# Substitutions in a helical minibinder against an actinomycete cupin

The target was a cupin type-2 domain-containing protein from Actinomycetes, and the sequence used may represent just one domain. Its binding site combined a partly hydrophobic patch of β-strands, an acidic edge and a C-terminal loop rich in proline and arginine.

Target sequence: MEDQVWQPLVTVEGLPLTGGEGRFRLLETAESGLAYLIHYPAGVASPTHAHDHDSIVYVLSGRIRGTVDGVEAELEPGASILHPRGVDHHVEALTDSMWVEFKSPLPRRPPIA

Starting minibinder, 90 residues: SIIERFADELKEVLEELRRAGVEDPDDVFEAAMEFNRDLMARHKTEEARRFAHHIIKAAFALASRREGKTADDIIDEIIEAAEEFVRRSR

Predicted structure:
């Protein structure tokens, strides 16, 4: 039975968030990767970073601004975006926002904490 | 049980890091993640997936609370998470 406990999210790939803290829940784990649910209050952002796995973001609520390799987009509920491995990317919550993030292959270390 | 075997295998991986004198907690996290990926690849079963999920969730929790913890501390806590899962599976 999956636990409903949220954890504080203060770093992404070891780098601190700006604008406040988020929270997350690990949802599912498979050989090919994992998924977690992320919540950022308005104004919270991850720093620009890259990692050696792909990430797919699917927005559930709110509105986020994403940047991938310098190209900016705003995402609303139902929108998705790929963060390809090795490519710099950034996420900022324009409003109180929640999204699912899938990562593949399985990350080598906890990518958020 | 198969769950006990998974836990024993993980413990051996982590104890090998201790014997090798690993001091960087990140190396311990990497070993735990790699073990669980390999476990799920070798054992394409719900038991392996549930074990891996439990350990990975524990690793996330430890990563958020790692201040002041040595690699040995992280090893001990991951082993305890594995033993807890074994107890729950009985």
């Amino acid at each position: 039975m999956e636990d409903q406990v949220w954890q504080p999210l203060v770093t992404v790939e070891g780098l601190p968030l700006t604008g406040g803290e988020g929270r997350f829940r690990l949802l599912e784990t498979a050989e090919s990767g994992l998924a977690y649910l992320i919540h950022y209050p308005a104004g919270v952002a991850s720093p620009t970073h890259a990692h050696d796995h792909d990430s797919i973001v699917y927005v559930l609520s709110g509105r986020i601004r994403g940047t991938v390799d310098g190209v900016e987009a705003e995402l609303e509920p139902g929108a998705s975006i790929l963060h390809p491995r090795g490519v710099d990317h950034h996420v900022e919550a324009l409003t109180d926002s929640m999204w699912v993030e899938f990562k593949s292959p399985l990350p080598r270390r906890p990518p958020i904490a | 049980s198969i769950i006990e075997r998974f836990a024993d295998e993980l413990k051996e991986v982590l104890e090998e890091l201790r014997r090798a004198g690993v001091e960087d907690p990140d190396d311990v996290f990497e070993a735990a993640m790699e073990f669980n990926r390999d476990l799920m690849a070798r054992h394409k079963t719900e038991e392996a997936r549930r074990f891996a999920h439990h350990i990975i969730k524990a690793a996330f929790a430890l990563a958020s609370r790692r201040e002041g913890k040595t690699a040995d501390d992280i090893i001990d806590e991951i082993i305890e998470a594995a033993e807890e899962f074994v107890r729950r599976s009985r």

All structures and binding outcomes described here were computed rather than measured.

In the starting model, the binder's helix 2 ran from the target's C-terminal loop to the acidic edge, while helix 3 lay against both strands and loop. Each mutant was made from the working design, meaning the best binder up to that point.

## 1. Positions 33, 49 and 57

The first mutant changed methionine 33 to aspartate, arginine 49 to threonine and lysine 57 to histidine. Met33, on helix 2, had rested against the target's Arg108 and Arg109. On helix 3, Arg49 had formed a salt bridge with target Glu28, and Lys57 had only grazed target Asp3, Gln7 and Leu26.

With these substitutions present, the binder's hold was predicted to loosen greatly. No reliable complex emerged, and the starting design was retained. Lost packing and a lost charge pair were both plausible causes.

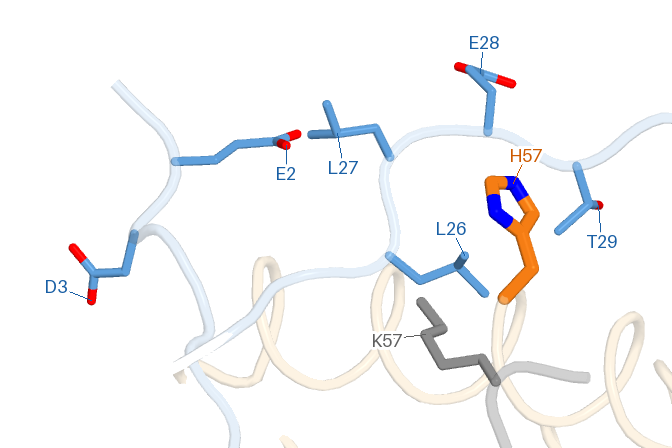
Lysine 57 to histidine, with the old side chain gray, the new one orange and target residues, including Asp3 and Leu26, blue. The close-ups each come from a single predicted structure, whose polar contacts are dashed; some don't hold up in repeat predictions, and the text doesn't count them.

## 2. Positions 41, 60 and 64

Next came alanine 41 to asparagine on helix 2, with phenylalanine 60 to alanine and serine 64 to valine on helix 3. Ala41 had touched target Glu31, and Ser64 target Ala113. Phe60 had filled a pocket lined by the target's Phe24, Leu34, Tyr36, Pro110, Pro111 and Ile112.

Carrying all three, the binder was predicted to bind far worse and could not be placed with confidence. Emptying the hydrophobic pocket was a natural suspect, although this mutant did not isolate it.

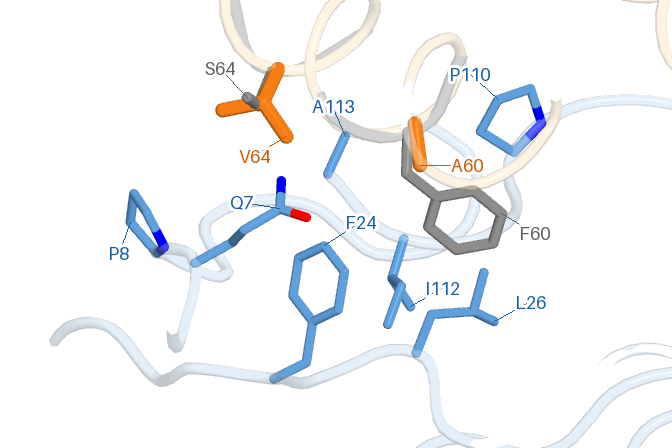
Phenylalanine 60 to alanine and serine 64 to valine, overlaid on the earlier pose near target Phe24, Pro110 and Ala113.

## 3. Position 49

Arginine 49 to valine replaced just the helix 3 partner of target Glu28. Against the working design, it was predicted to give a much poorer binder, with no dependable docking. A short, neutral side chain cannot pair with a carboxylate, so the salt bridge probably helped secure this end of the helix.

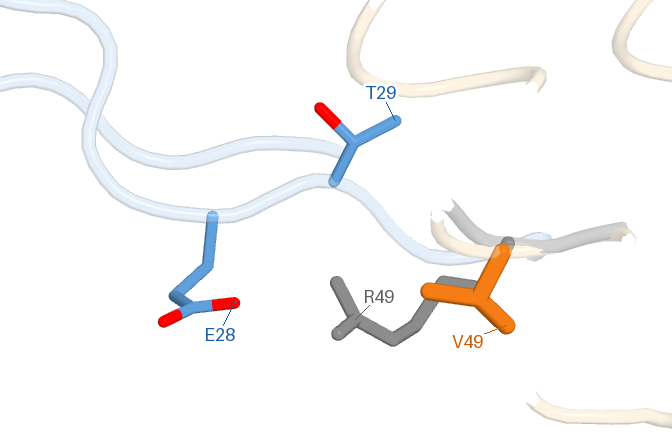
Arginine 49 to valine, overlaid on the earlier pose beside target Glu28 and Thr29.

## 4. Position 60

Phenylalanine 60 to lysine exchanged the ring that sat between the target's strands and its Pro110 to Ile112 stretch. With lysine installed, the binder was modelled as far inferior, and its placement became uncertain. Lysine has a long aliphatic stem, but burying its charged tip among aromatic rings and prolines was probably too costly.

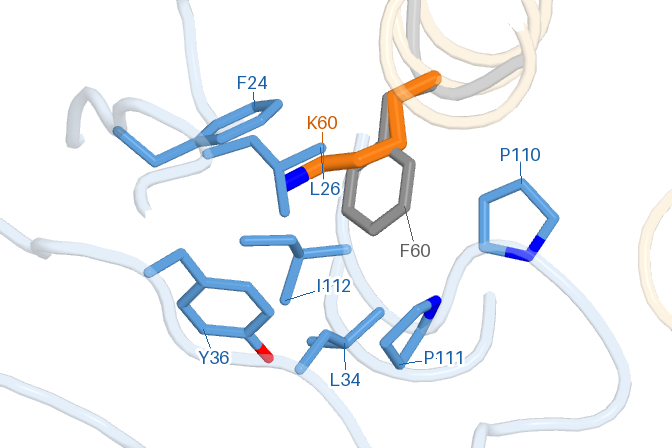
Phenylalanine 60 to lysine, overlaid on the earlier pose among target Phe24, Tyr36 and Pro110.

## 5. Position 30

Glutamate 30 to arginine reversed a charge on helix 2, where the glutamate had lain against target Arg109 and formed a salt bridge with it. The substitution was expected to weaken the complex severely. No trustworthy arrangement was found, presumably because an attraction had become a repulsion beside the target's arginines.

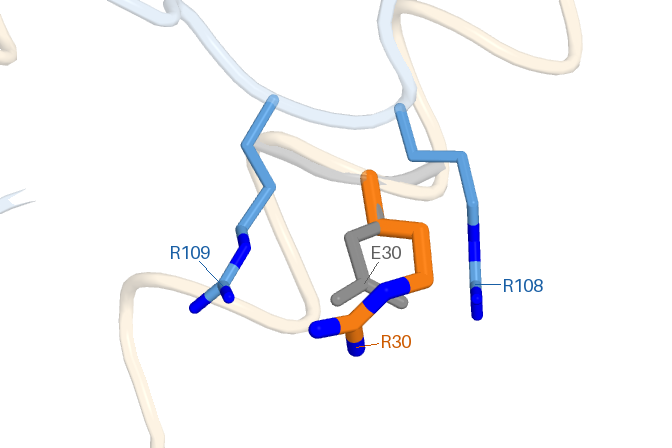
Glutamate 30 to arginine, overlaid on the earlier pose beside target Arg108 and Arg109.

## 6. Position 29

Phenylalanine 29 to lysine altered the neighbouring helix 2 residue, whose ring had leaned on target Pro110. Predicted affinity fell sharply, leaving no well-defined complex. Aromatic rings pack well against proline, and lysine probably gave up that fit while bringing positive charge toward an already basic loop.

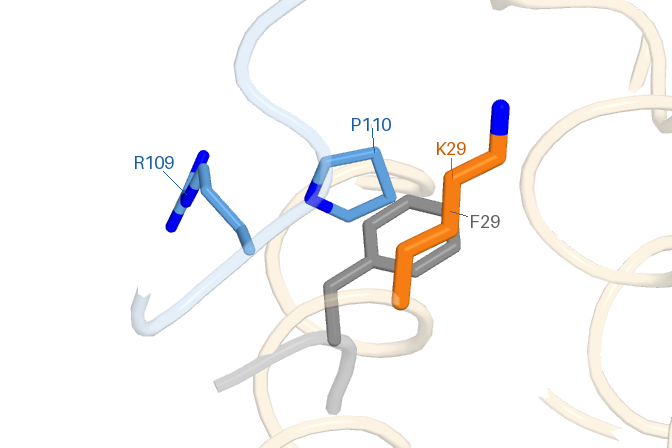
Phenylalanine 29 to lysine, with target Arg109 and Pro110.

## 7. Position 37

Arginine 37 to valine shortened a helix 2 side chain that had lain against target Leu106. With valine present, the binder's grip was predicted to slacken greatly, and the binding mode was unresolved. Valine may have been too short to replace arginine's methylene groups, and its β-branch also suits a helix less well.

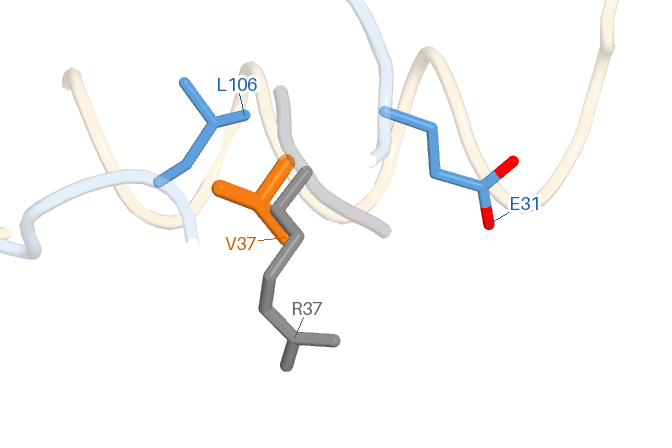
Arginine 37 to valine, with target Glu31 and Leu106.

## 8. Positions 59, 60 and 61

This helix 3 mutant combined alanine 59 to phenylalanine, phenylalanine 60 to isoleucine and alanine 61 to histidine. On either side of the pocket-filling Phe60, Ala59 had brushed target Pro110 and Ala61 target Gln7.

Carrying these substitutions, the binder was computed to bind much worse, with no convincing position on the target. Branched isoleucine may have fitted the pocket poorly, or its enlarged neighbours may have crowded the interface.

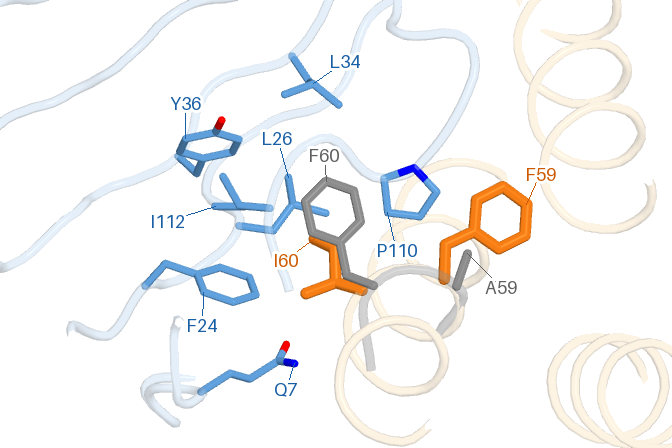
Phenylalanine 60 to isoleucine and alanine 59 to phenylalanine, overlaid on the earlier pose near target Phe24, Tyr36 and Pro110.

## 9. Positions 41, 57 and 59

Alanine 41 to histidine came with lysine 57 to isoleucine and alanine 59 to leucine. Ala41 had sat against target Glu31, whereas Lys57 had only skimmed target Asp3, Gln7 and Leu26, and Ala59 target Pro110.

Relative to the working design, the combination was predicted to leave a far poorer binder, without a reliable interface to inspect. Extra bulk at the alanine sites could have held the helices off the target, but no single substitution could be blamed.

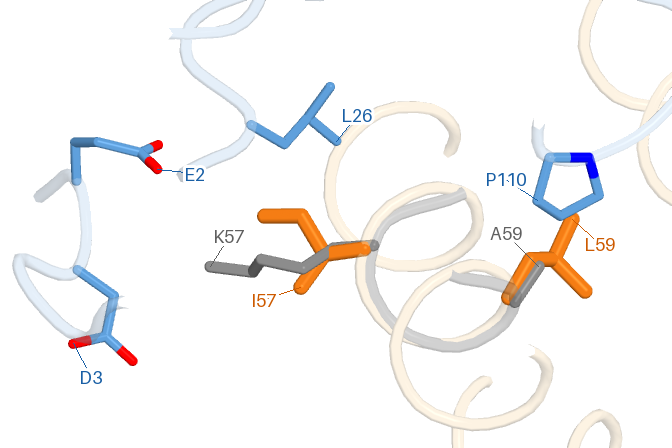
Lysine 57 to isoleucine and alanine 59 to leucine, overlaid on the earlier pose near target Leu26 and Pro110.

## 10. Positions 29, 40 and 44

Here the substitutions were phenylalanine 29 to glutamine, methionine 40 to asparagine and lysine 44 to asparagine. Phe29 had contacted target Pro110, and Met40 had covered target Thr29, Ala30 and Glu31. Lys44, in the loop after helix 2, had formed a salt bridge with that same glutamate.

With these installed, the binder was predicted to be greatly inferior, and its docking was uncertain. The amides probably sacrificed nonpolar packing and a charge pair, in unknown proportions.

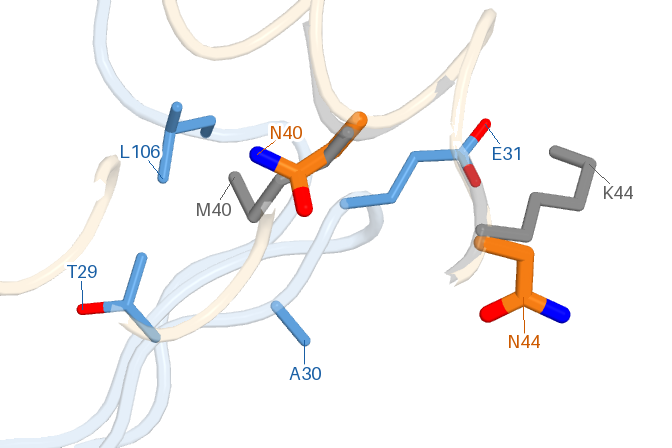
Methionine 40 to asparagine and lysine 44 to asparagine, overlaid on the earlier pose beside target Thr29, Ala30 and Glu31.

## 11. Position 33

Methionine 33 to glutamine changed only the helix 2 residue lying along target Arg108 and Arg109. It was expected to weaken the complex greatly, and no credible binding geometry remained. Since glutamine is close to methionine in length, the position seemed to need a nonpolar surface against the arginine stems.

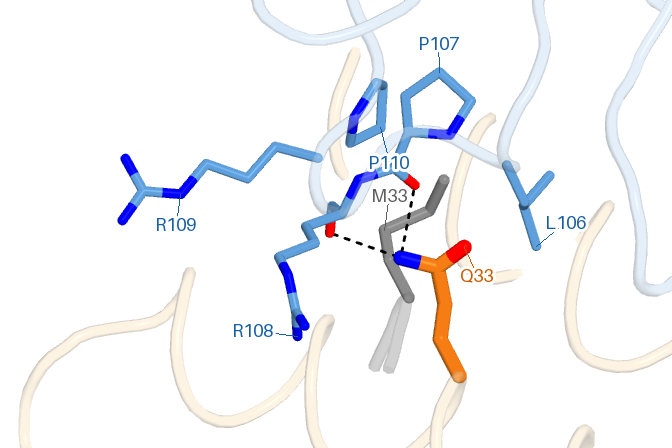
Methionine 33 to glutamine, with the target loop from Leu106 to Pro110.

## 12. Position 57

Lysine 57 to asparagine shortened a helix 3 residue that had made only glancing contact with target Asp3, Gln7 and Leu26. Predicted affinity improved, and this mutant became the working design.

Asn57 now packed against target Leu26. A compact, neutral amide may have settled beside the leucine more easily than a long, charged lysine. Histidine and isoleucine had appeared here only alongside other substitutions, so their own merits remained unknown.

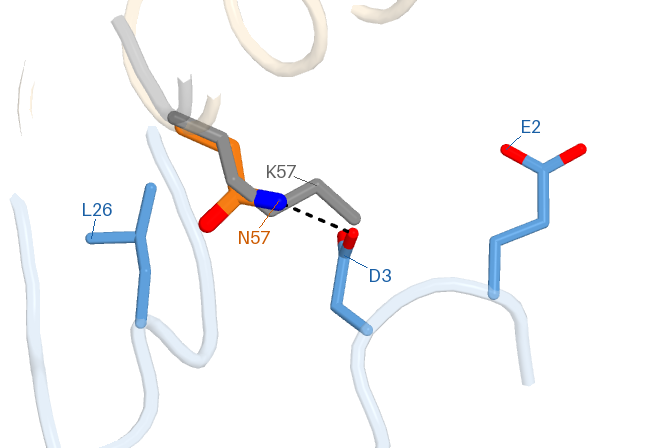
Lysine 57 to asparagine, with target Glu2, Asp3 and Leu26.

## 13. Position 30

Glutamate 30 to methionine removed a carboxylate that, in the new working design, bridged both Arg108 and Arg109 of the target. With methionine present, the binder's hold was predicted to loosen drastically, and no secure placement was obtained. Methionine adds no positive charge, which suggested that losing the acid was damaging even without repulsion.

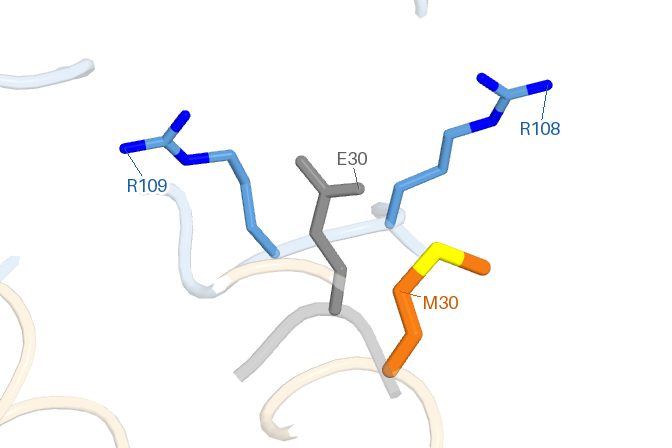
Glutamate 30 to methionine, with target Arg108 and Arg109.

## 14. Position 63

Alanine 63 to isoleucine enlarged a helix 3 residue resting on target Pro110. Carrying it, the binder was predicted to bind worse, and alanine was kept.

Ile63 touched target Pro110 and Ala113, binder Phe60 reached target Leu26, and the backbone of binder Ala61 hydrogen-bonded to target Gln7. However, binder Phe29 lost its contact with Pro110. The larger side chain may have disturbed a ring-to-proline fit worth more than the added contacts.

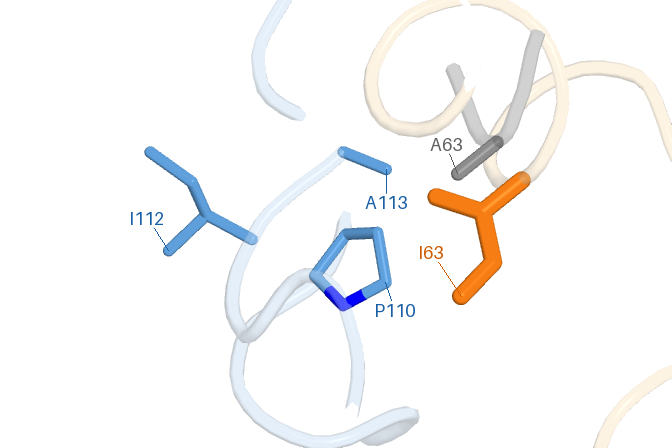
Alanine 63 to isoleucine, with target Pro110, Ile112 and Ala113.

## 15. Position 54

Histidine 54 to glycine removed a helix 3 side chain that had no persistent contact with the target. Against the working design, predicted binding was about the same, and the substitution was not carried forward.

Gly54 likewise stayed clear of the target, which probably explained the tolerance. Elsewhere, binder Glu30 gained packing against target Arg108, and the binder's Ala61 backbone a hydrogen bond to target Gln7, without evident benefit.

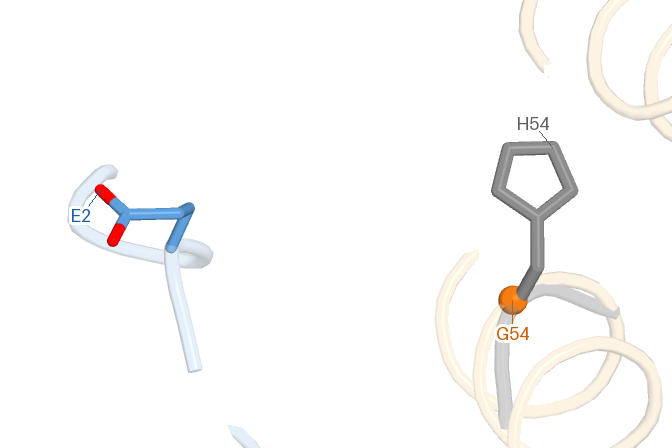
Histidine 54 to glycine, with target Glu2.

## 16. Position 6

Phenylalanine 6 to tryptophan enlarged a helix 1 residue that had not engaged the target. With tryptophan installed, the binder was modelled as superior, and it became the working design, retaining Asn57.

Trp6 made no lasting target contact either, so the contacts did not explain the gain. Better packing within the binder's own helices was one possibility.

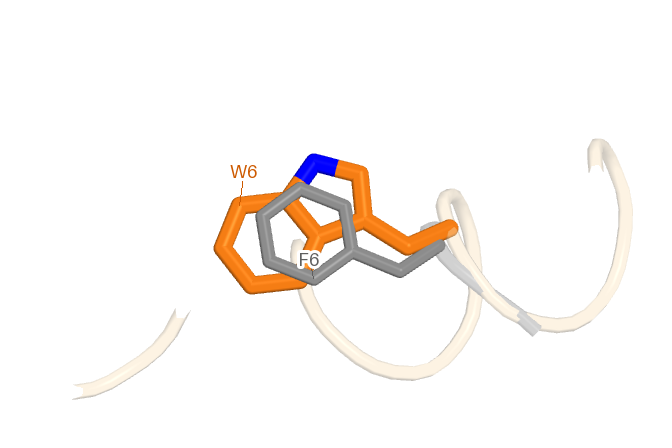
Phenylalanine 6 to tryptophan, with no target residue near enough to be drawn.

## 17. Position 30

Glutamate 30 to glutamine kept the shape, but not the charge, of the residue paired with target Arg108 and Arg109. This was expected to weaken the complex greatly, and glutamate stayed.

Gln30 still lay against Arg108 and hydrogen-bonded to Arg109, but the salt bridges were gone. Taken with the arginine and methionine mutants, this pointed to negative charge as the property that mattered.

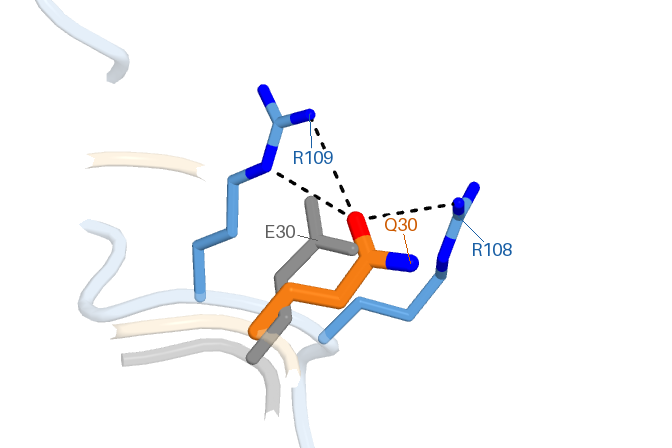
Glutamate 30 to glutamine, with target Arg108 and Arg109.

## 18. Positions 36, 59 and 60

This mutant combined asparagine 36 to serine, alanine 59 to aspartate and phenylalanine 60 to methionine. Asn36, on helix 2, had made no consistent target contact, and Ala59 had just reached target Pro110. Phe60 had occupied its pocket, by now also touching target Leu26. Computed affinity improved, and all three substitutions entered the working design.

Ser36 remained off the interface, while Asp59 settled against target Pro110. Met60 kept the target's Phe24, Tyr36, Pro110 and Pro111 but gave up Leu26, Leu34 and Ile112. Binder Asp27 gained a salt bridge to target Arg109. Target Thr29 gained packing from binder Met40 and a hydrogen bond to its backbone from binder Arg49, while losing binder Ile56. Binder Ser64 left target Ala113.

Flexible, nonpolar methionine may have let the helices reseat, and aspartate may have suited the basic loop, but their contributions and that of serine could not be separated.

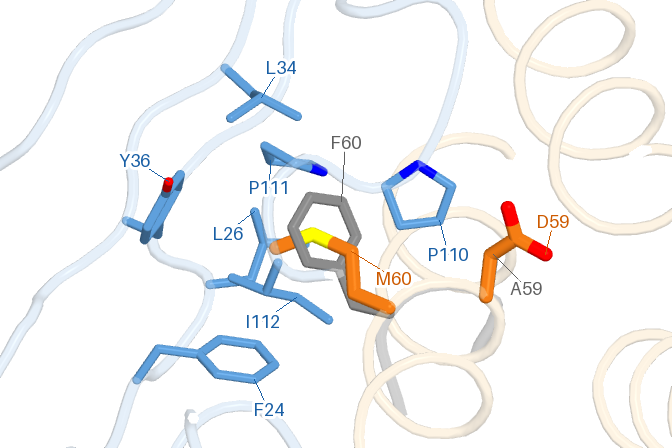
Phenylalanine 60 to methionine and alanine 59 to aspartate, with target Phe24, Tyr36, Pro110 and Pro111.

## 19. Position 84

Glutamate 84 to tyrosine changed a helix 4 residue with no stable partner on the target. With tyrosine present, the binder's hold was predicted to stay about the same, and the substitution was not kept. Tyr84 found no partner either, consistent with a position outside the interface.

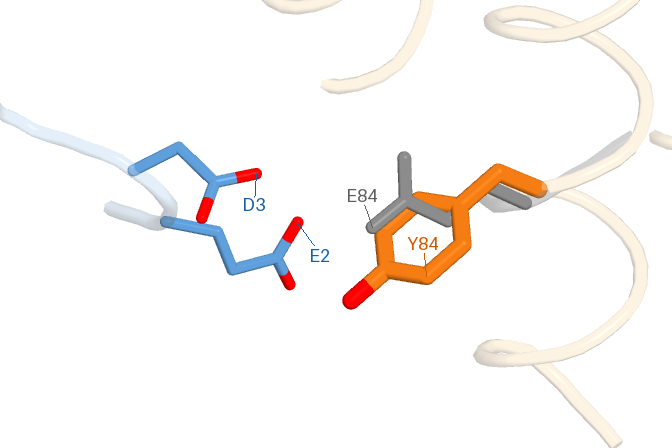
Glutamate 84 to tyrosine, with target Glu2 and Asp3.

## The final design and the target's preferences

The best design overall was mutant 18, which differed from the start by Trp6, Ser36, Asn57, Asp59 and Met60. It was predicted to bind far better than the starting design, through a confidently modelled interface.

Final sequence: SIIERWADELKEVLEELRRAGVEDPDDVFEAAMEFSRDLMARHKTEEARRFAHHIINADMALASRREGKTADDIIDEIIEAAEEFVRRSR

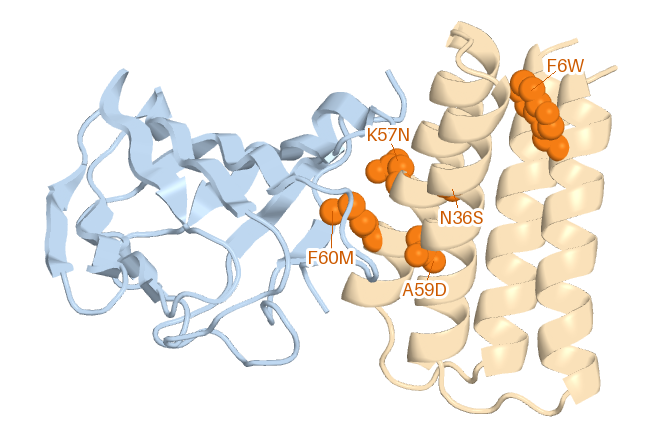
The final complex, with the target pale blue, the binder pale orange and side chains that differ from the start as orange spheres.

Along the target's C-terminal loop, the predictions favored acidic side chains set beside nonpolar packing. Binder Glu30, supported by Asp26 and Asp27, paired with target Arg109. Binder Met33 lay along the arginine stems, Phe29 met target Pro110, and the long Arg37 reached target Leu106. At the acidic edge they favored basic residues, with binder Arg49 on target Glu28. Binder Lys44 and Met40 also engaged this edge, although neither was tested alone.

On helix 3, the predictions favored a sizeable nonpolar residue at position 60, either phenylalanine or, alongside Ser36 and Asp59, methionine. They also preferred asparagine to lysine at 57 and a small alanine at 63. Binder His53, never varied, hydrogen-bonded to target Thr29 in both the starting and final models. Away from the interface, tryptophan was favored at binder position 6, while 54 and 84 tolerated the substitutions tried.

The predictions argued against neutralizing or reversing the binder's charge at 30, placing lysine at 29 or 60, making 33 polar, shortening either arginine at 37 or 49 to valine, and adding bulk at 63.